The binder covers a largely nonpolar patch on its target, a lipocalin-like domain-containing protein. Aromatic and aliphatic side chains on the target's strands form the floor of the patch, with an arginine among them, while loops and a short helix form the rim.

Target sequence: MRWYSSAAFLGAMMLATTACSTAPLAPPAVDVSGNWVGTWQYDNVQMGSGDLRGTFQQSGQTLTGNFNVTGPVVNRVAQLNGAVAGNEIILTTPASGRLTVSGNQITGVINGLNPARVTMRKQ

The starting design, a 66-residue minibinder: NNKIKFSKERRKAIKKYLKEDIKDKVEDEGLKELIDAVINDDDDDDDDEELMKVLDKLSPFPAPSQ

Structure prediction before any mutation:
């Protein structure tokens, strides 16, 4: 039964290579395409908060989004780019962030000098 | 004009945050100068337009091109 020895050897090698390499992004487990409405708030509450309204466009793992960001201290159209990995959105350019998708809800953080948390629901 | 007016306490808190936590991390010299002007303005006047410019420029949401 010399083939079993080869199979056990291959199993050990796969474990070792997994431990030594950068993990690839998980495949998308969600489709976030559509219209989203919600709010944003700075971590420092004195800096302000406001509303978000816009769309995500997902194609496989690739994600783009276009949002109106409004409030007393911010008023702009923002483009968000990144990827969907499992149930997460990983924003990369021009802003970075990490958002979690749970059913109809997206929550997470957009990074920066003055970071903000976001919460959105699908329309 | 739909001008926003911060309370005196909120304005102080924002200026403190800009001075202690933000200014030294800013790389854009124009934004640095704007922050300095806002921090050093002791006028409690009713128009916070320059402060709001700073807050808009500090937004983590990407600005449009230009």
């Amino acid at each position: 039964m010399r083939w079993y020895s080869s199979a056990a050897f291959l199993g050990a090698m796969m474990l070792a290579t997994t431990a030594c390499s950068t993990a690839p992004l998980a495949p998308p487990a969600v489709d976030v395409s559509g219209n989203w409405v919600g709010t944003w708030q700075y971590d420092n509450v004195q800096m302000g908060s406001g509303d978000l309204r816009g769309t995500f466009q997902q194609s496989g793992q690739t994600l783009t989004g276009n949002f109106n960001v409004t409030g007393p201290v911010v008023n702009r159209v923002a483009q968000l780019n990144g990827a969907v990995a499992g149930n997460e959105i990983i924003l990369t350019t021009p802003a970075s962030g990490r958002l979690t998708v749970s059913g109809n809800q997206i929550t997470g953080v957009i990074n920066g000098l003055n970071p903000a948390r976001v919460t959105m629901r699908k329309q | 004009n739909n001008k926003i007016k911060f309370s005196k306490e909120r304005r102080k808190a924002i200026k403190k945050y800009l001075k202690e936590d933000i200014k030294d991390k800013v790389e854009d010299e124009g934004l640095k100068e704007l922050i300095d002007a806002v921090i050093n303005d002791d006028d409690d006047d009713d128009d916070d337009e320059e402060l709001m410019k700073v807050l808009d420029k500090l937004s983590p949401f990407p600005a449009p091109s230009q």

At the outset, the binder's first helix lies against target Gln46 and Met47, its third helix reaches target Val73 and Arg76, and its C-terminal loop crosses the strands. All structures and changes in binding described here are computed predictions that no measurement has confirmed. Every substitution is in the binder.

## L18R/F61E

What happens when L18R/F61E puts charges at two nonpolar positions? Binder Leu18 only grazes target Met47, whereas Phe61 sits among target Trp40, Leu52, Val69, Ile110 and Val118, with its backbone hydrogen-bonded to Arg76.

Predicted affinity falls sharply, and the binder cannot be placed reliably. Burying a glutamate in that greasy patch is a likely cause, though Arg18 may share the blame.

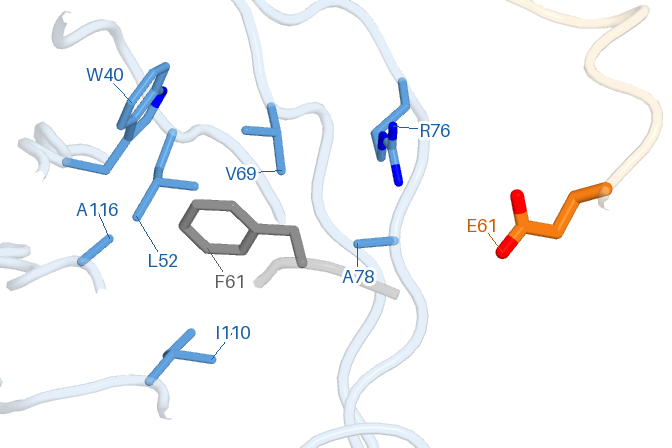
F61E, with the variant laid onto the earlier pose, shows the old side chain in gray, the new one in orange and target residues including Trp40, Leu52, Val69 and Ile110 in blue. Only one of the repeated predictions is pictured each time, with dashes for its possible hydrogen bonds; the text follows the consensus of the predictions, so the two can differ.

## P60I

How does P60I affect the binder's C-terminal loop, where Pro60 rests against target Tyr42, Ile110, Pro115 and Ala116?

The variant scores above the starting design and becomes the best design so far. The pose shifts, and Ile60 meets target Pro94. Binder Tyr17, Val26 and Asp56 gain packing against target Asn114, Leu113 and Arg76 respectively, while binder Ile4, Phe6 and Arg10 lose theirs. Removing proline's backbone constraint may let the loop resettle.

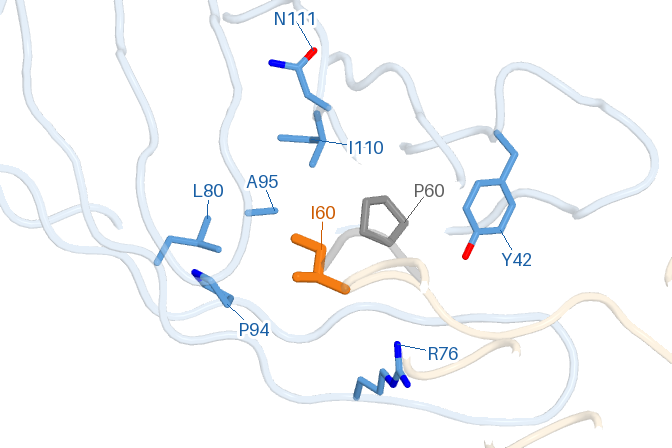
P60I is shown with target Tyr42, Pro94, Ala95 and Ile110.

## S65M

Binder Ser65 touches target Pro72; what comes of the longer, nonpolar side chain of S65M?

The result is a large predicted loss, so serine stays. The methionine contacts target Val73 instead, a reasonable pairing that does not explain the loss.

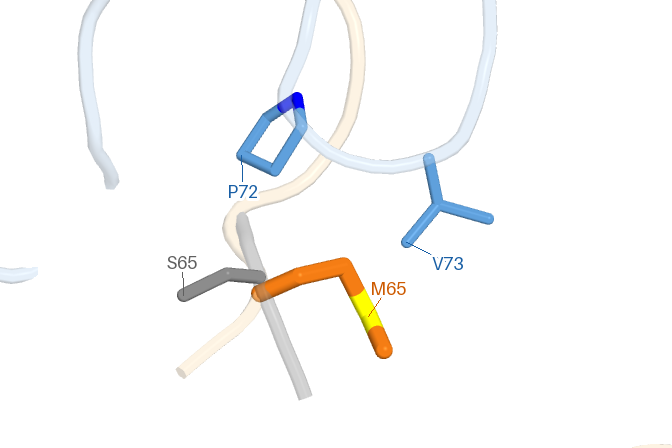
S65M appears beside target Pro72 and Val73.

## K25W

What does K25W do in the binder's first helix, where Lys25 just brushes target Leu113?

It scores far below the best design so far. The binder takes a different pose, with Trp25 against target Asn44, Gln46 and Met47 and its backbone hydrogen-bonded to Asn44. The bulky ring may favor an arrangement that suits the rest of the interface poorly.

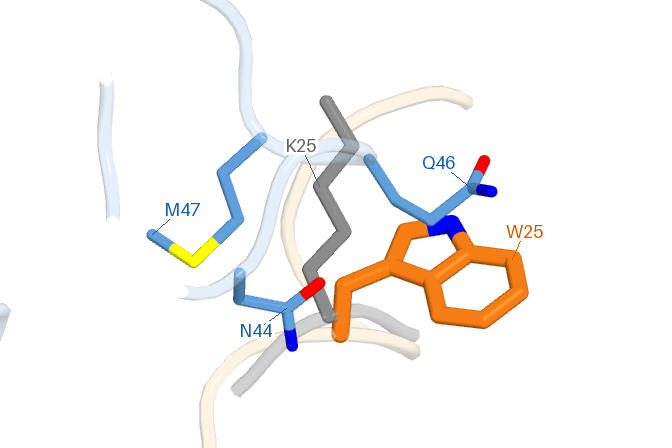
K25W is drawn with target Asn44, Gln46 and Met47, the old binder laid onto the new pose.

## V26R

How does V26R fare, given that binder Val26 leans on target Leu113?

The substitution is predicted to be very harmful. No dependable pose emerges, perhaps because a long, charged arginine is a poor partner for the leucine.

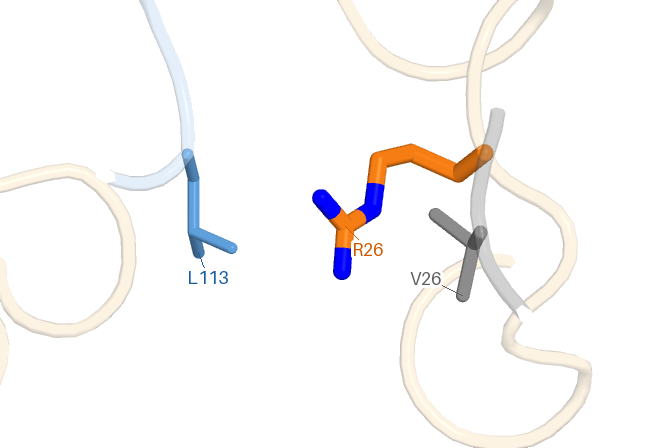
V26R is shown next to target Leu113.

## I4F/L58I

What follows from the nonpolar exchanges I4F/L58I? Binder Ile4 now has no consistent target contact, while Leu58 touches target Leu113 and Asn114 and shares a backbone-to-backbone hydrogen bond with the latter.

Predicted affinity rises, and both substitutions are carried forward. Phe4 reaches target Val73, and Ile58 keeps both neighbors without the hydrogen bond, while binder Asp56 loses its packing against target Arg76. A better nonpolar fit at the rim may account for the gain, but neither substitution can be credited alone.

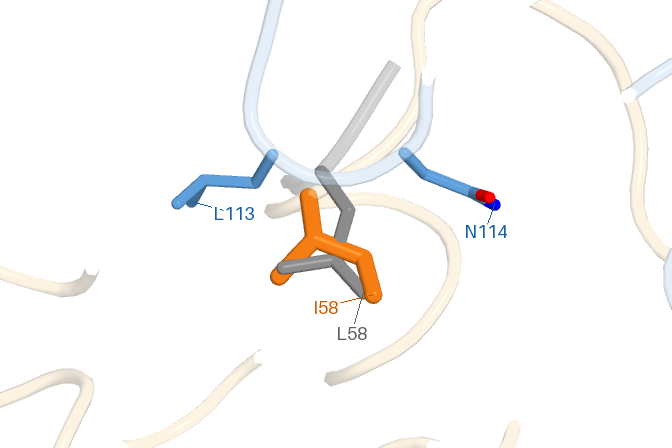
L58I is seen against target Leu113 and Asn114.

## S59D

What is the effect of a negative charge from S59D? Binder Ser59 contacts target Tyr42 and hydrogen-bonds to Asn114 and, through its backbone, to Arg76.

The predicted loss is large, and the variant is dropped. Its placement is too uncertain to give contacts. Even with an arginine nearby, this site may be too enclosed to keep a carboxylate solvated.

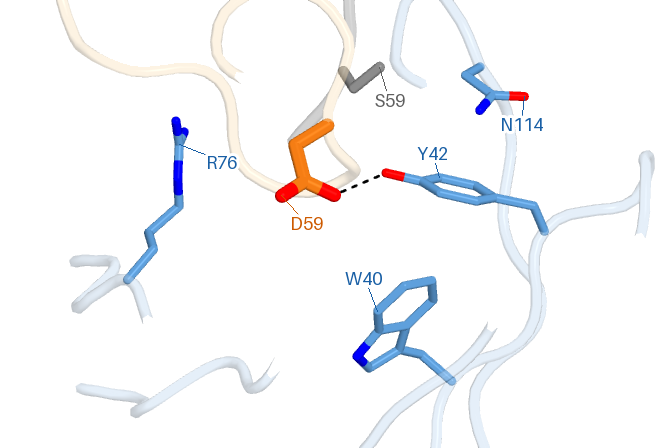
S59D is shown among target Trp40, Tyr42, Arg76 and Asn114.

## I22Y

Binder Ile22 lies against target Leu113, so how does the aromatic ring of I22Y compare?

It scores far below the isoleucine version. Tyr22 still touches the leucine, but the pose shifts. Binder Phe6 and Met52 pick up target Val73 and binder Ile14 picks up target Gln46, while binder Phe4 leaves Val73 and Ser59 loses its contact with target Tyr42 and its bond to Arg76. The larger ring may push the binder out of a better fit.

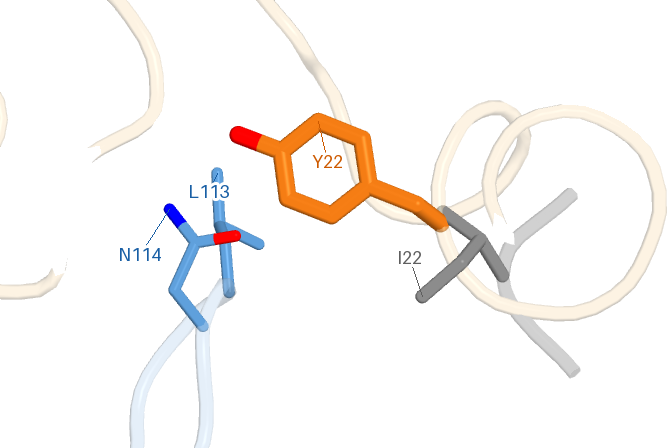
I22Y appears with target Leu113 and Asn114.

## K25L/A63H

Does K25L/A63H matter, when binder Lys25 only skims target Leu113 and binder Ala63 only skims target Met47 and Pro72?

Predicted affinity falls steeply, and neither substitution is kept. No trustworthy pose results, and such faint original contacts cannot explain the loss or show which substitution causes it.

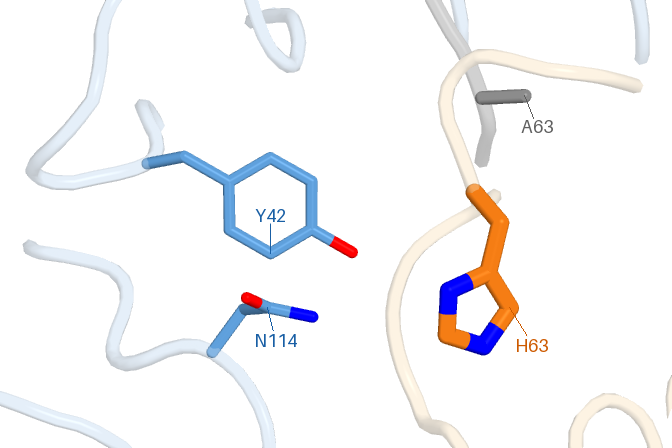
A63H is drawn near target Tyr42 and Asn114.

## I14D

What does I14D bring to the first helix, where binder Ile14 makes light contact with target Met47?

It brings a large predicted loss, with no well-defined pose. Aspartate is a poor helix former and an unsuitable neighbor for methionine, so both the fold and the interface may suffer.

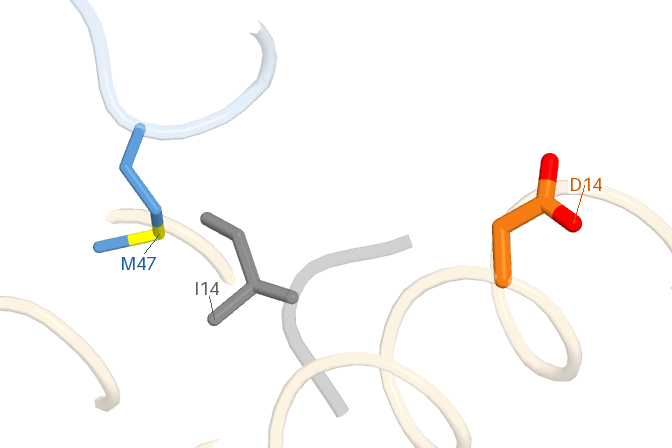
I14D is shown with target Met47, the variant laid onto the earlier pose.

## P62V

How does the loop respond to P62V? Binder Pro62 now nestles among target Trp40, Val69, Gly71, Val74 and Arg76, and its backbone hydrogen-bonds to Tyr42.

The substitution is predicted to be helpful and joins the best design so far. In a shifted pose, Val62 lies against target Leu113 and their backbones share a hydrogen bond. Binder Arg10 and Ile14 gain contact with target Gln46, and Ile14 with Met47 too. Binder Ile58 leaves target Asn114, and Ser59 gives up target Tyr42 and its bond to Arg76. Valine has the backbone NH that proline lacks, which may enable the new pairing.

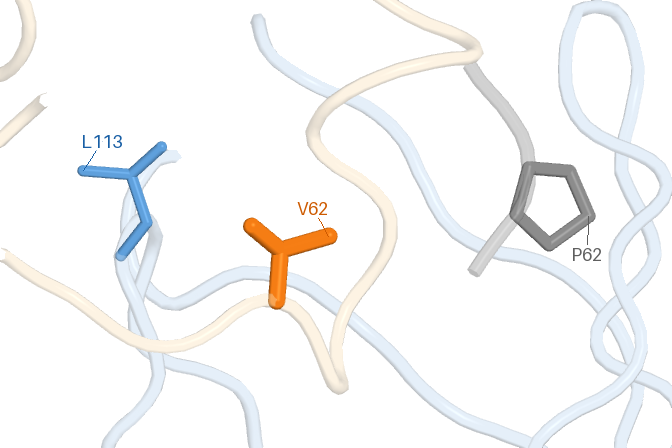
P62V is drawn with target Leu113, the old binder laid onto the new pose.

## A63P

What if A63P stiffens the loop at binder Ala63, which now makes only glancing contact with target Pro94, Ala95 and Leu113?

Predicted affinity is about the same, and alanine is retained. Pro63 settles against target Pro94, a contact that apparently adds little.

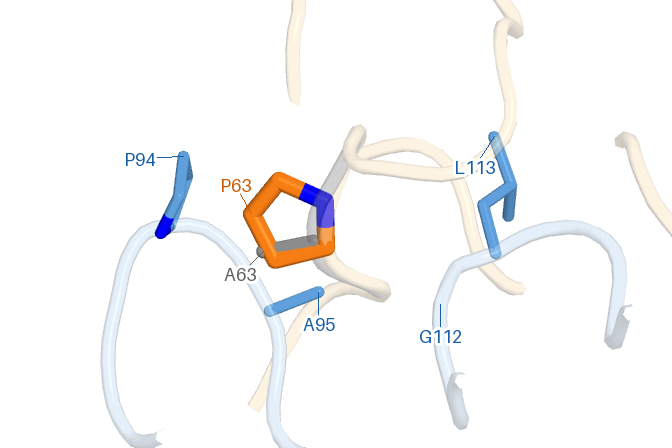
A63P appears with target Pro94, Ala95, Gly112 and Leu113.

## A13Y/P64Q

How does A13Y/P64Q fare, with binder Ala13 touching target Gln46 and binder Pro64 touching target Gly112 and Leu113?

The pair is predicted to be harmless but offers no gain and is not adopted. Both positions keep their partners, and Tyr13 adds packing and a hydrogen bond with target Asn44. That may be offset as binder Ile14 parts from target Gln46 and binder Leu55 from target Met47.

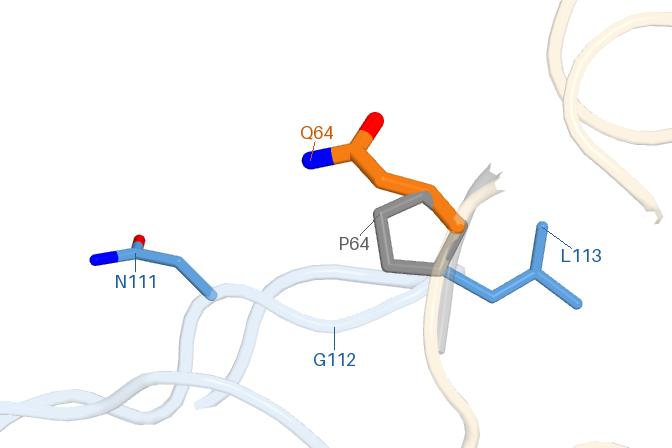
P64Q is shown beside target Asn111, Gly112 and Leu113.

## M52I/K57R

What does M52I/K57R do in the third helix? Binder Met52 contacts target Val73, and binder Lys57 holds a positive charge near target Arg76.

The result is a predicted gain, and both substitutions are kept. Ile52 still meets Val73, Arg57 remains near the like charge, and binder Lys25 gains a hydrogen bond to the backbone of target Leu113. With local contacts so similar, the source of the gain is unclear.

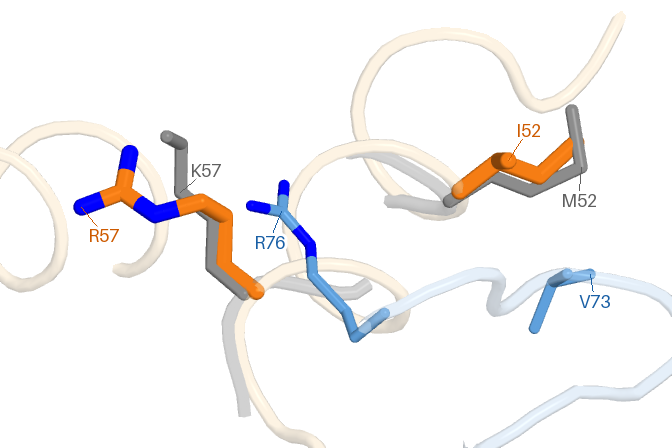
M52I/K57R is drawn with target Val73 and Arg76.

## A63M

Binder Ala63 sits at the very edge of target Pro94, Ala95 and Leu113; what does the longer reach of A63M do?

The variant scores below the best design so far. Met63 touches target Pro94, as proline did without penalty, so the cost may lie in methionine's length or flexibility.

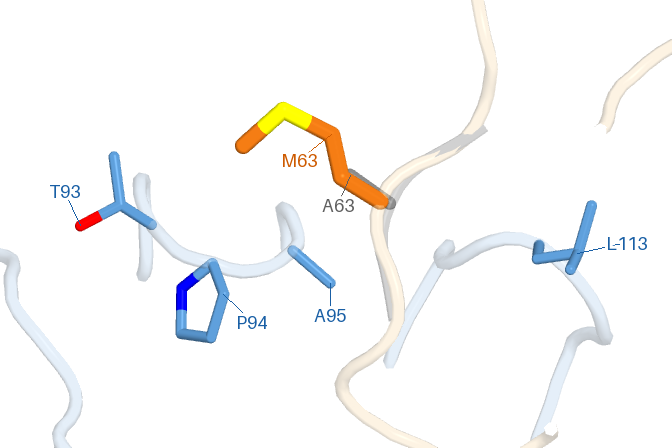
A63M is shown with target Thr93, Pro94, Ala95 and Leu113.

## F4V/V26A

What happens when F4V/V26A trims two side chains? Binder Phe4 covers target Pro72 and Val73, and binder Val26 meets target Leu113.

Predicted affinity holds roughly steady, and the larger residues stay. Val4 keeps Val73 and Ala26 keeps Leu113. Binder Ile58 regains target Asn114, while Lys25 loses its hydrogen bond and binder Asp56 parts from target Val74. Smaller nonpolar groups seem sufficient here, at least in combination.

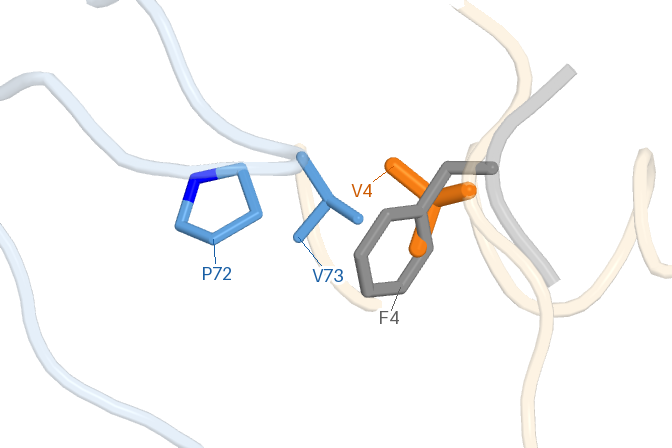
F4V appears next to target Pro72 and Val73.

## Y17H

How does the smaller ring of Y17H compare? Binder Tyr17 lies against target Asn44, Met47 and Asn114 and hydrogen-bonds to Asn114.

The two score about level, so tyrosine remains. His17 hydrogen-bonds to both asparagines and still touches Asn44 and Met47, although binder Ile14 loses target Gln46. Either polar ring appears to suit this mixed surface.

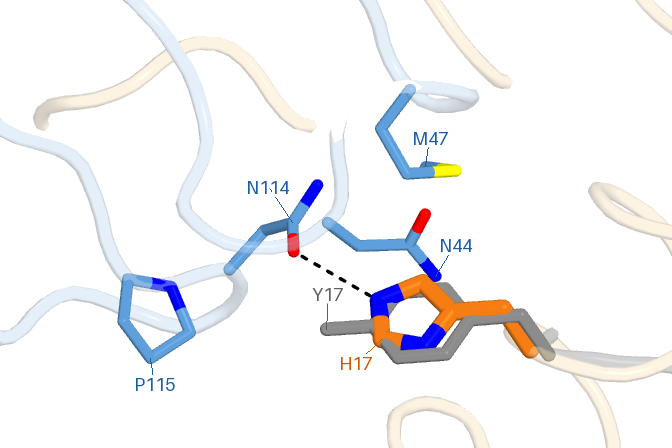
Y17H is seen among target Asn44, Met47, Asn114 and Pro115.

## L55M

What does L55M change, given that binder Leu55 bridges target Met47 and Val73?

It is predicted to be harmless, with no advantage to carry forward. Met55 spans the same pair, and binder Phe6 also reaches Val73. Similar size and nonpolar character probably make the two side chains interchangeable.

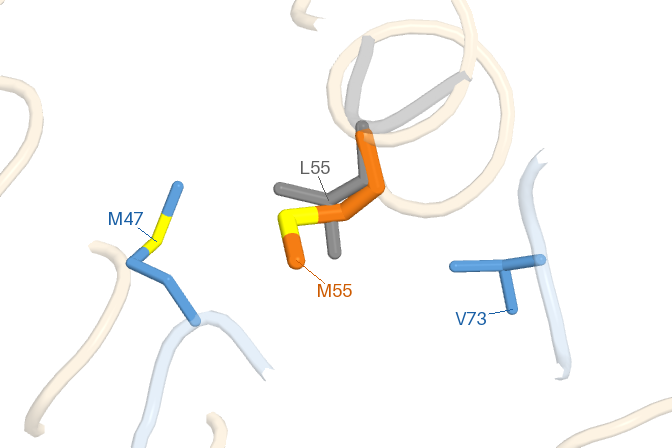
L55M is shown with target Met47 and Val73.

## D56K/S59L

What does D56K/S59L do around target Arg76? Binder Asp56 forms a salt bridge and a backbone hydrogen bond with it, touches target Val74 and hydrogen-bonds to the backbone of Asn75. Binder Ser59 also rests against the arginine.

Predicted affinity falls a long way, and the pair is discarded. Lys56 scarcely reaches target Val73 and Arg76, while Leu59 meets target Val69 and Val74. Binder Arg57 is no longer near Arg76, and binder Val62 and Pro64 lose packing against target Leu113 and Gly112 respectively. Replacing a salt bridge with like charges is a plausible cause, though the bulkier Leu59 may contribute.

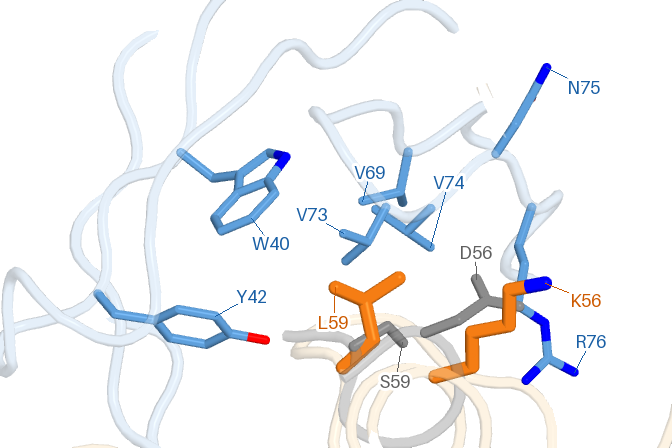
D56K/S59L is drawn with target residues including Val69, Val73, Val74, Asn75 and Arg76.

## What the predictions favor

The best design overall carries I4F/M52I/K57R/L58I/P60I/P62V. It scores far above the starting design, and its interface is predicted with confidence.

Its sequence: NNKFKFSKERRKAIKKYLKEDIKDKVEDEGLKELIDAVINDDDDDDDDEELIKVLDRISIFVAPSQ

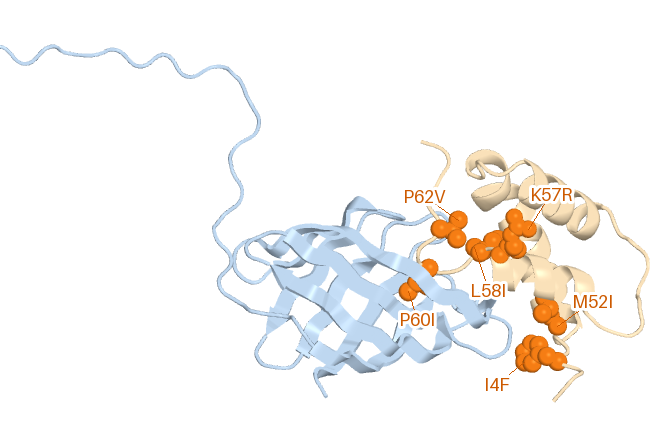
The whole final complex is shown with the target in pale blue, the binder in pale orange and the side chains that differ from the start as orange spheres.

The predictions favor a nonpolar loop over the target's strands. Binder Ile60 and Phe61 together cover target Trp40, Tyr42, Leu52, Val69 and Ile110, and binder Val62 pairs its backbone with target Leu113. Branched aliphatic residues are preferred to proline at 60 and 62.

Around the rim, they favor modest nonpolar side chains at binder positions 22, 26 and 58 against target Leu113, and nonpolar ones at 4, 14, 52 and 55 against target Met47 or Val73. A hydrogen-bonding ring suits binder position 17, and the best-scoring arrangement keeps binder Asp56 and Ser59 beside target Arg76.

The predictions argue against new charges at binder positions 14, 26 and 59, bulky rings at 22 and 25, and methionine at 63 or 65. Charging binder Phe61 or reversing the charge of Asp56 also looks costly, although each is tested only alongside another substitution.